Stepwise mutation of a nanobody against an Spx/MgsR-family regulator

The target is a transcriptional regulator of the Spx/MgsR family from Gammaproteobacteria.

Target sequence: MTITLYGISNCDTVRKARRWLDDEGIDYRFHDFRQDGLEEALVKKWLSSQDWDKVINRRSTSWKALSVQERESMDAQKAAAAALASPTLIKRPVLESEGVLAFGFSESRYAALLK

Starting nanobody, numbered sequentially from its first residue: EVQLVESGGGLVQPGGSLRLSCTTSTSSFSLYVMGWYRQAPGKQRELVASIKPNGGAYYADSMKGRFTISRDNARNTVFLEMNNLTTEDTAVYYCNAFPLRSVDPGDDYWGQGTQVTVSS

A model of the two together, with the target as the first chain:
């Protein structure tokens, strides 16, 4: 059973998630969007299983940097392109395991999913 | 929309037992992690126990050995058996559901809660 955590290593929620996983003794792989890259196929996979606004953080500065037209015309295809251009648009961390796909971090949610 | 209806709360003496149940409206019950949370006056809501569709259960450390979560997929119902109750277990208990392929933590479904009061 492979657990992968995706994110950006200096993001506060990602750091909290990694600390919790380490403290609980849960083995996982960390995939840093900036260090390890972000593949189009992965982003499209997430967007095919979730509405785009569940994957994209509309509270981010990267979202607010988009034009009004870009935000108003957003769809799954455009969201994939936008996230590949600016990975900070993706809600972080992303937790993926067999049968599990979760965005964001909370201790209670991770305990319910992983333990 | 998923609706959750709790029952089984009430007043019980210390050392007593209660069984909570929560019935859901969804035909997709087997896709959900079900859980019980509680909130005592002046405290934050905390996880008590959760149960995955495959029956795998998690318990918060303070509940270990006293509480048992179970689910009946045929009846779309989750249960919490609570034993050896103390006054510290007094709280509103909430049923919770979220899918295994979850979205934001704020997208959970919640019941309205059932009061459990442990008092001599």
């Amino acid at each position: 059973m492979t657990i992968t955590l995706y994110g950006i290593s200096n993001c506060d929620t990602v750091r909290k998630a990694r600390r919790w996983l380490d403290d609980e003794g849960i083995d996982y792989r960390f995939h840093d969007f900036r260090q390890d890259g972000l593949e189009e196929a992965l982003v499209k996979k997430w967007l095919s299983s979730q509405d785009w606004d569940k994957v994209i953080n509309r509270r981010s500065t990267s979202w607010k940097a988009l034009s009004v037209q870009e935000r108003e015309s957003m769809d799954a295809q455009k969201a994939a392109a936008a996230a590949l251009a600016s990975p900070t648009l993706i809600k972080r961390p992303v937790l993926e395991s067999e049968g599990v796909l979760a965005f964001g971090f909370s201790e209670s949610r991770y305990a319910a999913l992983l333990k | 929309e998923v609706q959750l209806v709790e029952s089984g709360g009430g007043l019980v003496q210390p050392g007593g037992s209660l069984r909570l149940s929560c019935t859901t409206s969804t035909s997709s019950f087997s896709l959900y992690v079900m859980g019980w949370y509680r909130q005592a006056p002046g405290k934050q809501r905390e996880l008590v126990a959760s149960i995955k569709p495959n029956g795998g259960a998690y318990y918060a450390d303070s509940m270990k050995g006293r509480f048992t979560i179970s689910r009946d997929n045929a009846r779309n119902t989750v249960f919490l058996e609570m034993n050896n109750l103390t006054t510290e277990d007094t709280a509103v208990y909430y049923c919770n559901a979220f899918p295994l392929r979850s979205v934001d933590p704020g997208d959970d479904y919640w019941g309205q809660g059932t009061q459990v009061t442990v008092s001599s």

The structures here are modelled and nothing was measured: each effect on binding is a computational call, based on how a structure prediction model scored the interface.

1. The first step combined K52W + F98L, with the starting nanobody as the parent. In the binder's CDR2, Lys52 lay loosely against the target's C-terminal stretch, Ala112 to Lys115. In its CDR3, Phe98 packed against target Arg109, Ala112 and Leu113. Compared with the parent, K52W + F98L was predicted to produce looser binding, so the parent stayed. Neither new side chain could be placed reliably. Leucine lacks the broad aromatic face of phenylalanine, which may have cost some packing, but the pair was not separated.

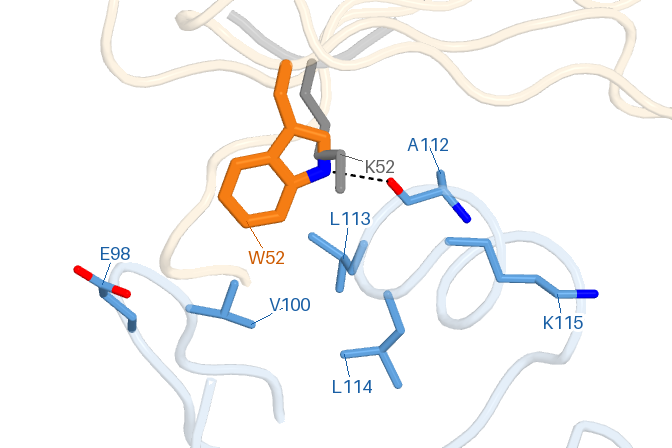
K52W in the binder near target residues Ala112, Leu113, Leu114 and Lys115, with the old side chain in gray, the new one in orange and the target's residues in blue. Each close-up shows one of several predicted models, with close polar atoms joined by dashes; the text counts only contacts that most of the models share.

2. The next step changed two CDR3 positions, D104N + G106D. In the parent, Asp104 formed a salt bridge with target Lys91, while Gly106 had no steady contact. With D104N + G106D in place, predicted binding to the target was far stronger than for the parent, and both mutations were carried forward. Asn104 now hydrogen-bonded through its side chain to the backbone of target Lys54 and through its own backbone to Arg109. Asp106 formed salt bridges with Arg59 and Lys91. The binder also shifted: Val33 reached Ala112, Tyr37 hydrogen-bonded to Ser108 and Leu47 packed on Glu107, while Ser50 and Phe98 let go of Ala112. A likely contributor is the acid at 106, whose negative charge suits two basic target residues.

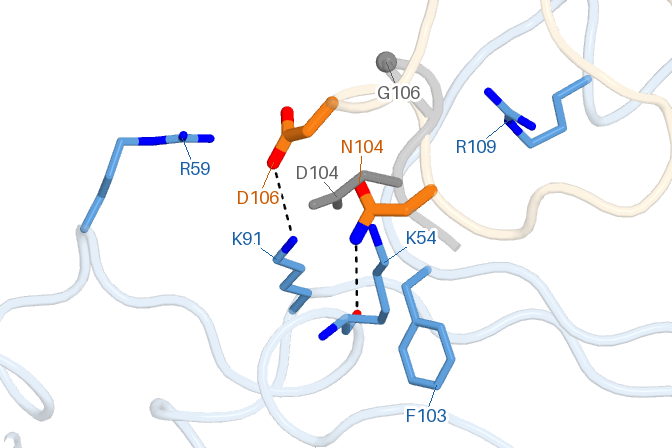
D104N and G106D in the binder, with target residues Lys54, Arg59, Lys91, Phe103 and Arg109.

3. This step tried F98I + D108Y, both in CDR3. Phe98 now packed on target Ser108 and Arg109, and Asp108 formed a salt bridge with Arg109. When F98I + D108Y went into the binder, predicted affinity for the target fell sharply, and the parent was kept. Neither replacement settled into a dependable position. Tyrosine has no negative charge to offer Arg109, and isoleucine has no aromatic ring, so both losses may have counted.

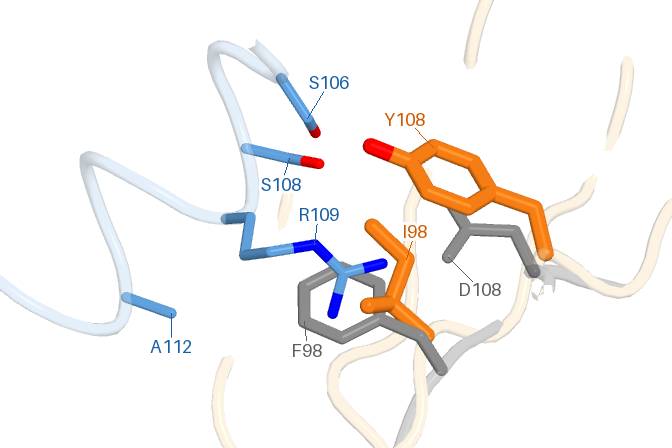
F98I and D108Y, with the variant laid onto the earlier design's pose, near target residues Ser106, Ser108, Arg109 and Ala112.

4. Here K52T in CDR2 was joined to V103P in CDR3. Lys52 packed on target Ala112 and hydrogen-bonded to the backbone of Lys115. Val103 packed on Gln50, Leu101 and Phe103 and paired backbone to backbone with Phe103. Probably, K52T + V103P left the binder holding the target more tightly, a plain gain by prediction, and the pair joined the parent. Thr52 kept only the Ala112 contact. Pro103 kept the backbone pairing and its packing on Gln50 and Phe103, but not on Leu101. Nearby, Asn104 gained a hydrogen bond to Lys91, and Asp107 packed on Lys54. Removing a positive charge close to target Lys115 may have helped, though the contacts do not settle it.

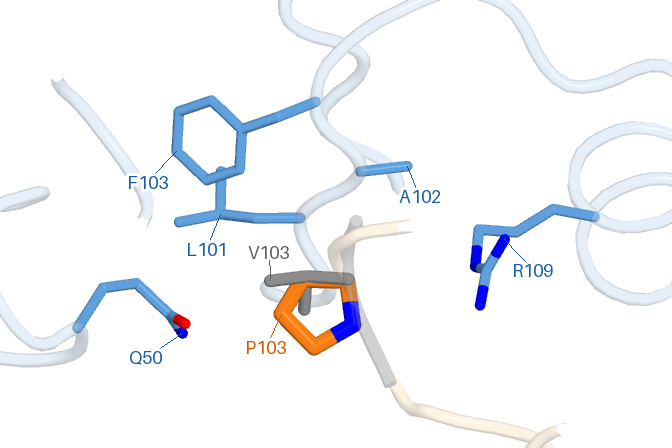
V103P in the binder, with target residues Gln50, Leu101, Ala102, Phe103 and Arg109.

5. Two CDR3 residues changed together in R101L + P103V. Arg101 packed on target Val100, while Pro103 held Gln50 and Phe103, including the backbone pairing with Phe103. For the R101L + P103V variant, the predicted binding affinity declined greatly, and the parent stood. Val103 reproduced all of proline's contacts, but Leu101 found no steady partner. Elsewhere the binder lost Asn104's hydrogen bond to Lys91, Asp106's salt bridge with Arg59 and Asp107's packing on Lys54. Weaker polar contacts with the target's basic residues are a plausible cause.

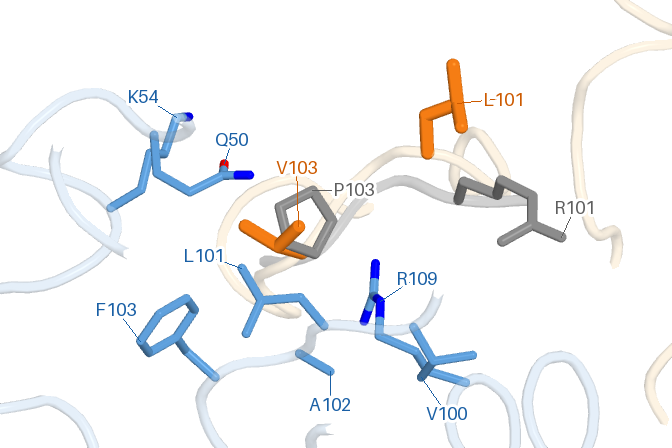
R101L and P103V in the binder, with target residues Gln50, Lys54, Val100, Leu101, Phe103 and Arg109.

6. The next pair was P105I + D106E, side by side in CDR3. Pro105 packed on target Ser106 and Arg109, and Asp106 bridged Arg59 and Lys91. Compared with the parent, P105I + D106E was predicted to produce much looser binding, and it was dropped. Glu106 kept both salt bridges, and Ile105 even gained backbone pairing with Phe103 while still touching Ser106. However, Ile105 lost Arg109, Pro103 lost Phe103 and Asp107 lost its packing on Lys54. Glutamate is longer than aspartate and may have disturbed the neighboring fit, but the contacts do not explain so large a drop.

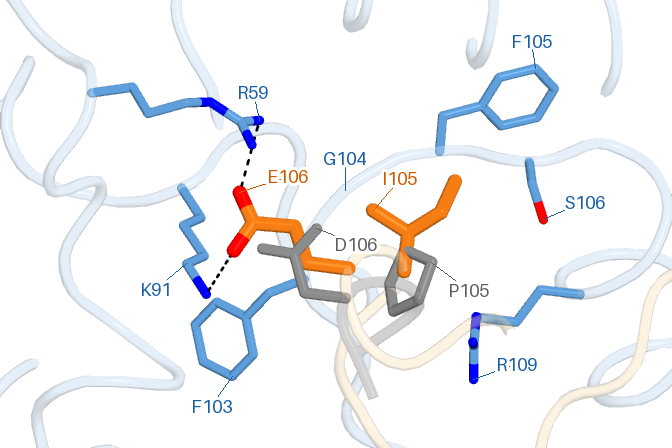
P105I and D106E in the binder, with target residues Arg59, Lys91, Phe103, Ser106 and Arg109.

7. This step paired L100N + S102D, again in CDR3. Leu100 packed on target Ala112, and the backbone of Ser102 hydrogen-bonded to Arg109. With L100N + S102D in place, predicted binding to the target was far weaker than for the parent, which was retained. Asp102 kept the backbone hydrogen bond, whereas Asn100 had no steady contact. Pro103 also lost Gln50 and Phe103, and Pro105 lost Ser106. Polar asparagine is a poor match for the apolar methyl group of Ala112, which may be part of the reason.

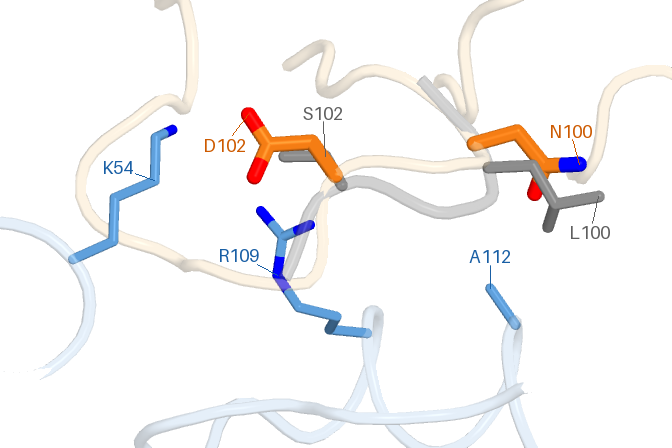
L100N and S102D in the binder, with target residues Lys54, Arg109 and Ala112.

8. Y58F in CDR2 was tested with F98L in CDR3. Tyr58 hydrogen-bonded to target Trp20 and Glu107 and packed on both, as well as on Ala111 and Lys115. Phe98 packed on Ser108 and Arg109. When Y58F + F98L went into the binder, predicted affinity for the target fell a long way, and the parent was unchanged. Neither new side chain was confidently positioned. Phenylalanine keeps tyrosine's ring but lacks the hydroxyl, so it cannot make those side-chain hydrogen bonds. The share owed to F98L is unknown.

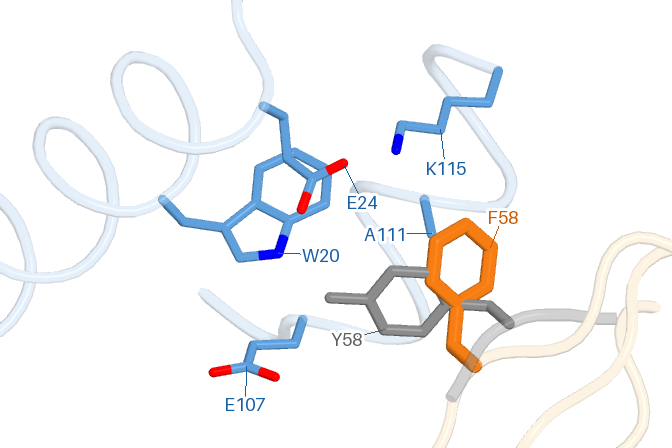
Y58F in the binder, with target residues Trp20, Glu24, Glu107, Ala111 and Lys115.

9. In CDR3, F98Y was combined with N104E. Phe98 packed on target Ser108 and Arg109, while Asn104 hydrogen-bonded to the backbone of Lys54 and to Lys91. Probably, F98Y + N104E left the binder holding the target much less tightly, by prediction, so neither was kept. Tyr98 formed new hydrogen bonds around Ser108 and Arg109, and Glu104 gained a salt bridge with Lys91. Yet the pose moved, costing Tyr37's bond to Ser108, Pro103's packing on Phe103 and Asp106's salt bridge with Lys91. Two nearby acids may have competed for the same lysine.

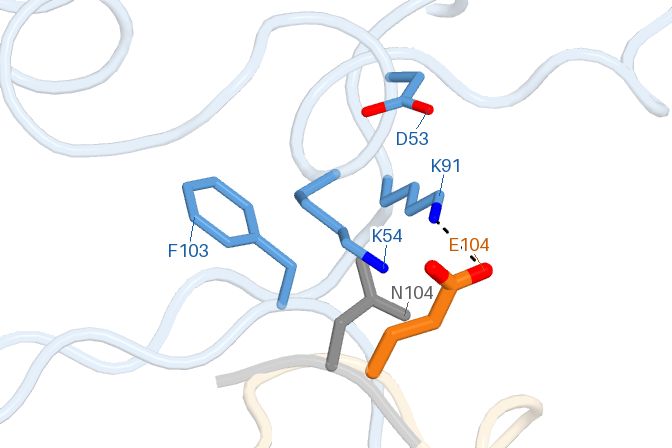
N104E in the binder, with target residues Asp53, Lys54, Lys91 and Phe103.

10. S50G in CDR2 came with L100S in CDR3. Ser50 made only light contact with target Ser108, while Leu100 packed on Ala112. For the S50G + L100S variant, the predicted binding affinity declined greatly, leaving the parent in place. Neither replacement had a trustworthy position. Serine is smaller and more polar than leucine, so weaker apolar packing on Ala112 is a reasonable inference, though S50G may also have contributed.

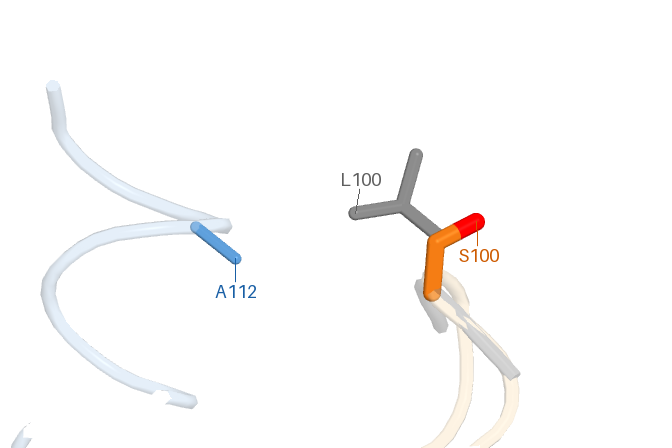
L100S, with the variant laid onto the earlier design's pose, near target residue Ala112.

11. V33K in CDR1 was joined to Y58H in CDR2. Val33 lightly met target Ala112, and Tyr58 held Trp20 and Glu107 by hydrogen bonds and packing, with further packing on Ala111 and Lys115. Compared with the parent, V33K + Y58H was predicted to produce much looser binding, and the parent remained. The model gave no reliable placement for either side chain. Lysine brings a charge to a small apolar contact, and histidine is smaller than tyrosine; either could have hurt.

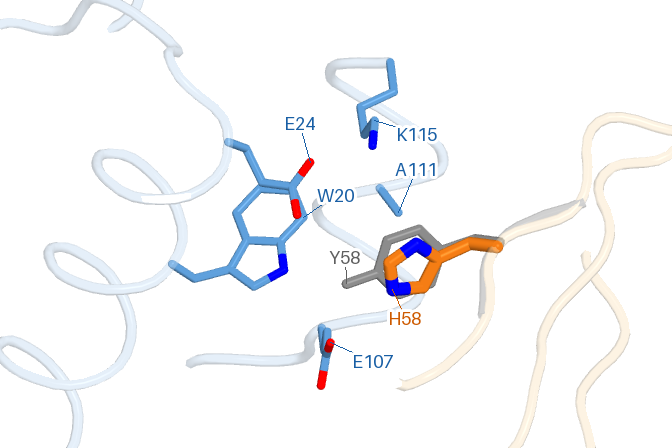
Y58H, with the variant laid onto the earlier design's pose, near target residues Trp20, Glu24, Glu107, Ala111 and Lys115.

12. This step placed two tyrosines in CDR3, N104Y + D106Y. Asn104 hydrogen-bonded to the backbone of target Lys54 and to Lys91, and Asp106 bridged Arg59 and Lys91. With N104Y + D106Y in place, predicted binding to the target was far weaker than for the parent, which was kept. Tyr104 packed on Lys54, and Tyr106 on Lys54 and Lys91. Contacts from Tyr58 to Lys115, Pro103 to Phe103 and Pro105 to Arg109 disappeared. Replacing aspartate removed the negative charge facing two basic residues, a likely part of the loss.

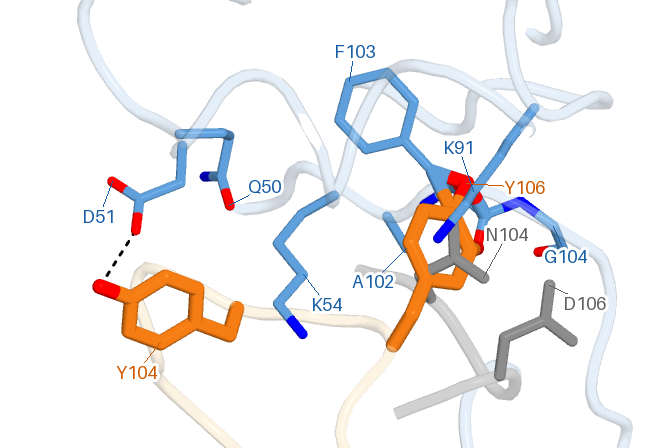
N104Y and D106Y, with the old binder laid onto the new pose, near target residues Gln50, Lys54, Lys91 and Phe103.

13. Three mutations came together here: S50T + Y58F in CDR2 and P105N in CDR3. Ser50 lightly touched target Ser108, Tyr58 made its hydrogen bonds to Trp20 and Glu107, and Pro105 packed on Ser106 and Arg109. When S50T + Y58F + P105N went into the binder, predicted affinity for the target fell heavily, and the parent stayed. None of the three new side chains was placed with confidence. The missing tyrosine hydroxyl is again a plausible factor, but the three effects cannot be separated.

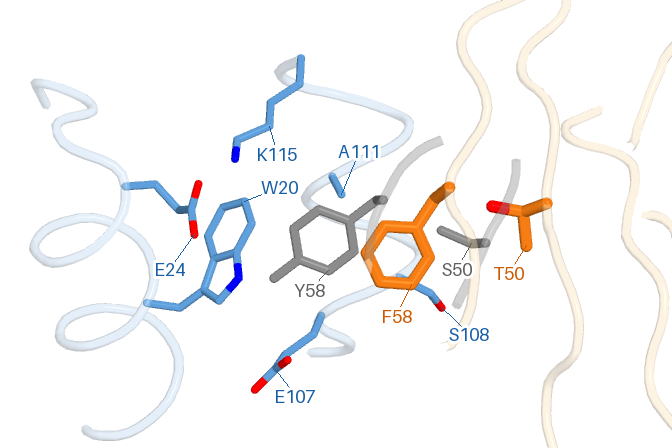
S50T and Y58F in the binder, with target residues Trp20, Glu24, Glu107, Ser108, Ala111 and Lys115.

14. F98M + N104I changed two CDR3 side chains. Phe98 packed on target Ser108 and Arg109, and Asn104 hydrogen-bonded to the backbone of Lys54 and to Lys91. Probably, F98M + N104I left the binder holding the target much less tightly, by prediction, and the parent was retained. Met98 kept both of phenylalanine's contacts, and the backbones of Pro99 and Leu100 gained hydrogen bonds to Arg109. Ile104, however, made only loose contacts, while Pro105 lost Ser106 and Arg109 and Asp107 lost its packing on Lys54. Isoleucine's apolar side chain cannot replace asparagine's hydrogen bonds, which may explain some of the decline.

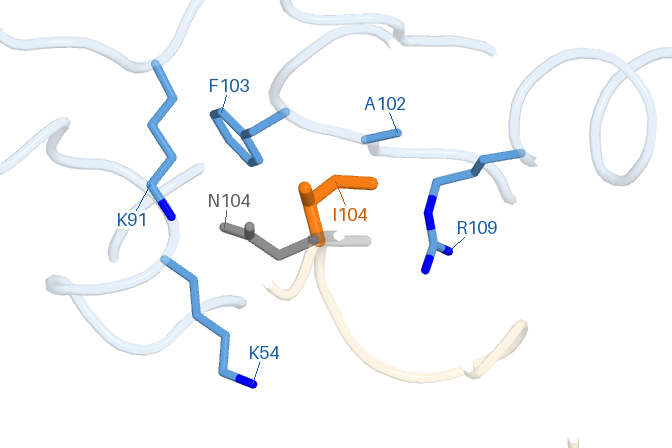
N104I in the binder, with target residues Lys54, Lys91, Phe103 and Arg109.

15. The next set was S50N + Y58L in CDR2 with L100I in CDR3. Ser50 sat lightly by target Ser108, Tyr58 bonded to and packed on Trp20 and Glu107, and Leu100 packed on Ala112. For the S50N + Y58L + L100I variant, the predicted binding affinity declined greatly, and the parent was not replaced. All three new side chains lacked a dependable pose. Leucine at 58 has neither an aromatic ring nor a hydroxyl, a likely handicap, although the other two changes may have added to it.

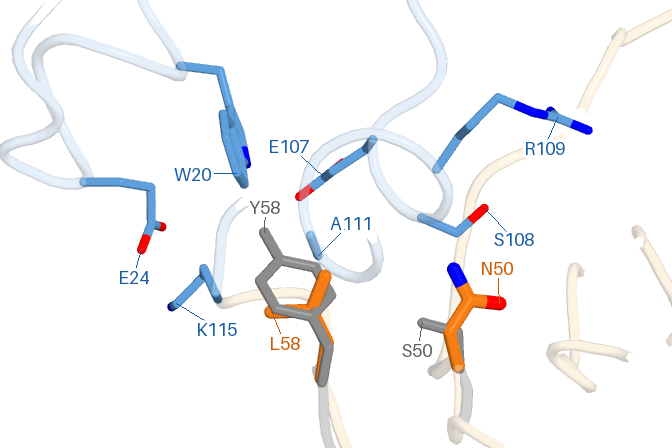
S50N and Y58L, with the variant laid onto the earlier design's pose, near target residues Trp20, Glu107, Ser108, Ala111 and Lys115.

16. P103M + N104Y altered neighboring CDR3 residues. Pro103 packed on target Gln50 and Phe103 and paired with Phe103 through the backbone; Asn104 hydrogen-bonded to the backbone of Lys54 and to Lys91. Compared with the parent, P103M + N104Y was predicted to produce much looser binding, so the parent carried on. Met103 kept the pairing and packed on Gln50 and Leu101. Tyr104 packed on Lys54 and Phe103 and hydrogen-bonded to Gln50, but both of asparagine's side-chain hydrogen bonds were gone. Pro105 also lost Arg109, and Asp107 its packing on Lys54. Tyrosine's bulk may not suit this spot.

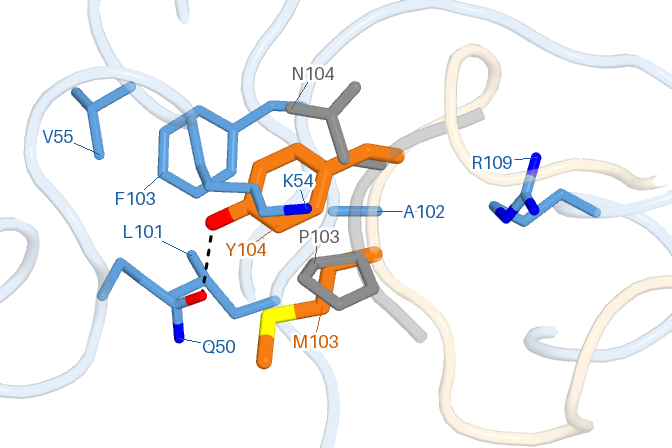
P103M and N104Y in the binder, with target residues Gln50, Lys54, Leu101, Phe103 and Arg109.

17. This step made three CDR3 mutations, P99N + P103V + P105V. Pro99 had no steady contact, Pro103 packed on target Gln50 and Phe103 and paired with the latter's backbone, and Pro105 packed on Ser106 and Arg109. With P99N + P103V + P105V in place, predicted binding to the target was far stronger than for the parent, and all three were adopted. Val103 added Leu101 to its contacts. Val105 gained backbone pairing with Phe103 and packed on Gly104 and Phe105, while Asn99 only grazed Arg109. Tyr37 strengthened its hold on Ser108 and Gln44 hydrogen-bonded to Lys16, though Thr52 lost Ala112 and Asn104 lost Lys91. The added pairing and apolar packing probably helped, but the three contributions were not isolated.

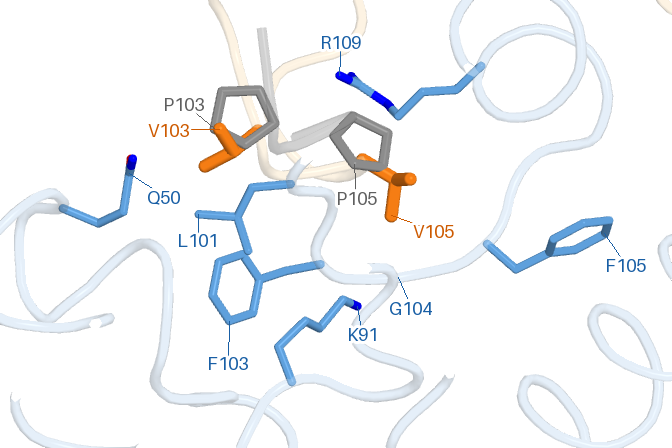
P103V and P105V in the binder, with target residues Gln50, Leu101, Phe103, Gly104, Phe105 and Arg109.

The product of step 17 was the best design overall, predicted to bind far more strongly than the start. It carries K52T, P99N, D104N, P105V and G106D, with position 103 back to its original valine.

Final nanobody sequence: EVQLVESGGGLVQPGGSLRLSCTTSTSSFSLYVMGWYRQAPGKQRELVASITPNGGAYYADSMKGRFTISRDNARNTVFLEMNNLTTEDTAVYYCNAFNLRSVNVDDDYWGQGTQVTVSS

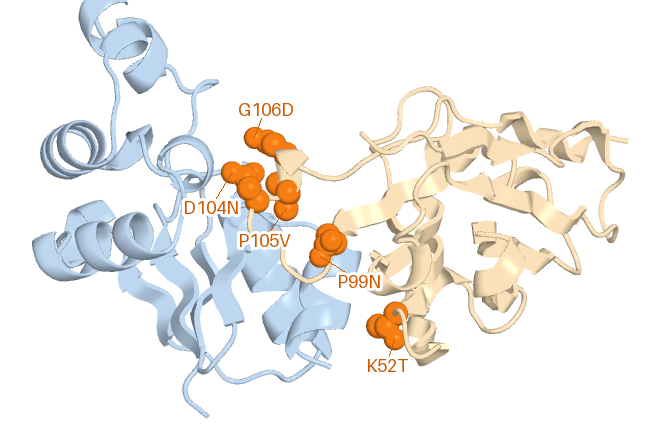
The whole final complex, with the target in pale blue, the binder in pale orange and the side chains that differ from the start as orange spheres.

What the predictions favor is a binder that meets this target with three kinds of chemistry. The first is acid against its basic residues: Asp106 for Arg59 and Lys91, Asp107 for Lys54 and Asp108 for Arg109. Glu106 kept its salt bridges but came with a large loss alongside P105I, so charge alone does not guarantee a fit. At 104, asparagine is favored; glutamate, isoleucine and tyrosine all appeared in weaker variants, each with a partner mutation.

The second is an edge of CDR3 that pairs with the target strand around Phe103. Valines at 103 and 105 suit it in the final design. P103V also appeared in the failed pair with R101L, which casts some suspicion on losing Arg101, and isoleucine at 105 failed beside D106E.

The third is a set of well-fitted side chains around the helical residues. Tyr58 appears to need both ring and hydroxyl for Trp20 and Glu107, since phenylalanine, histidine and leucine all accompanied large losses. Phe98 is best left aromatic and without a hydroxyl, and Leu100 left as leucine, though every test of either was combined with another change. Small Ser50 and apolar Val33 also look worth keeping. Things to avoid are bulk at 104, lost acids near Arg59, Lys91 and Arg109, and added negative charge near target Glu24, where the binder's Asp61 already sits close.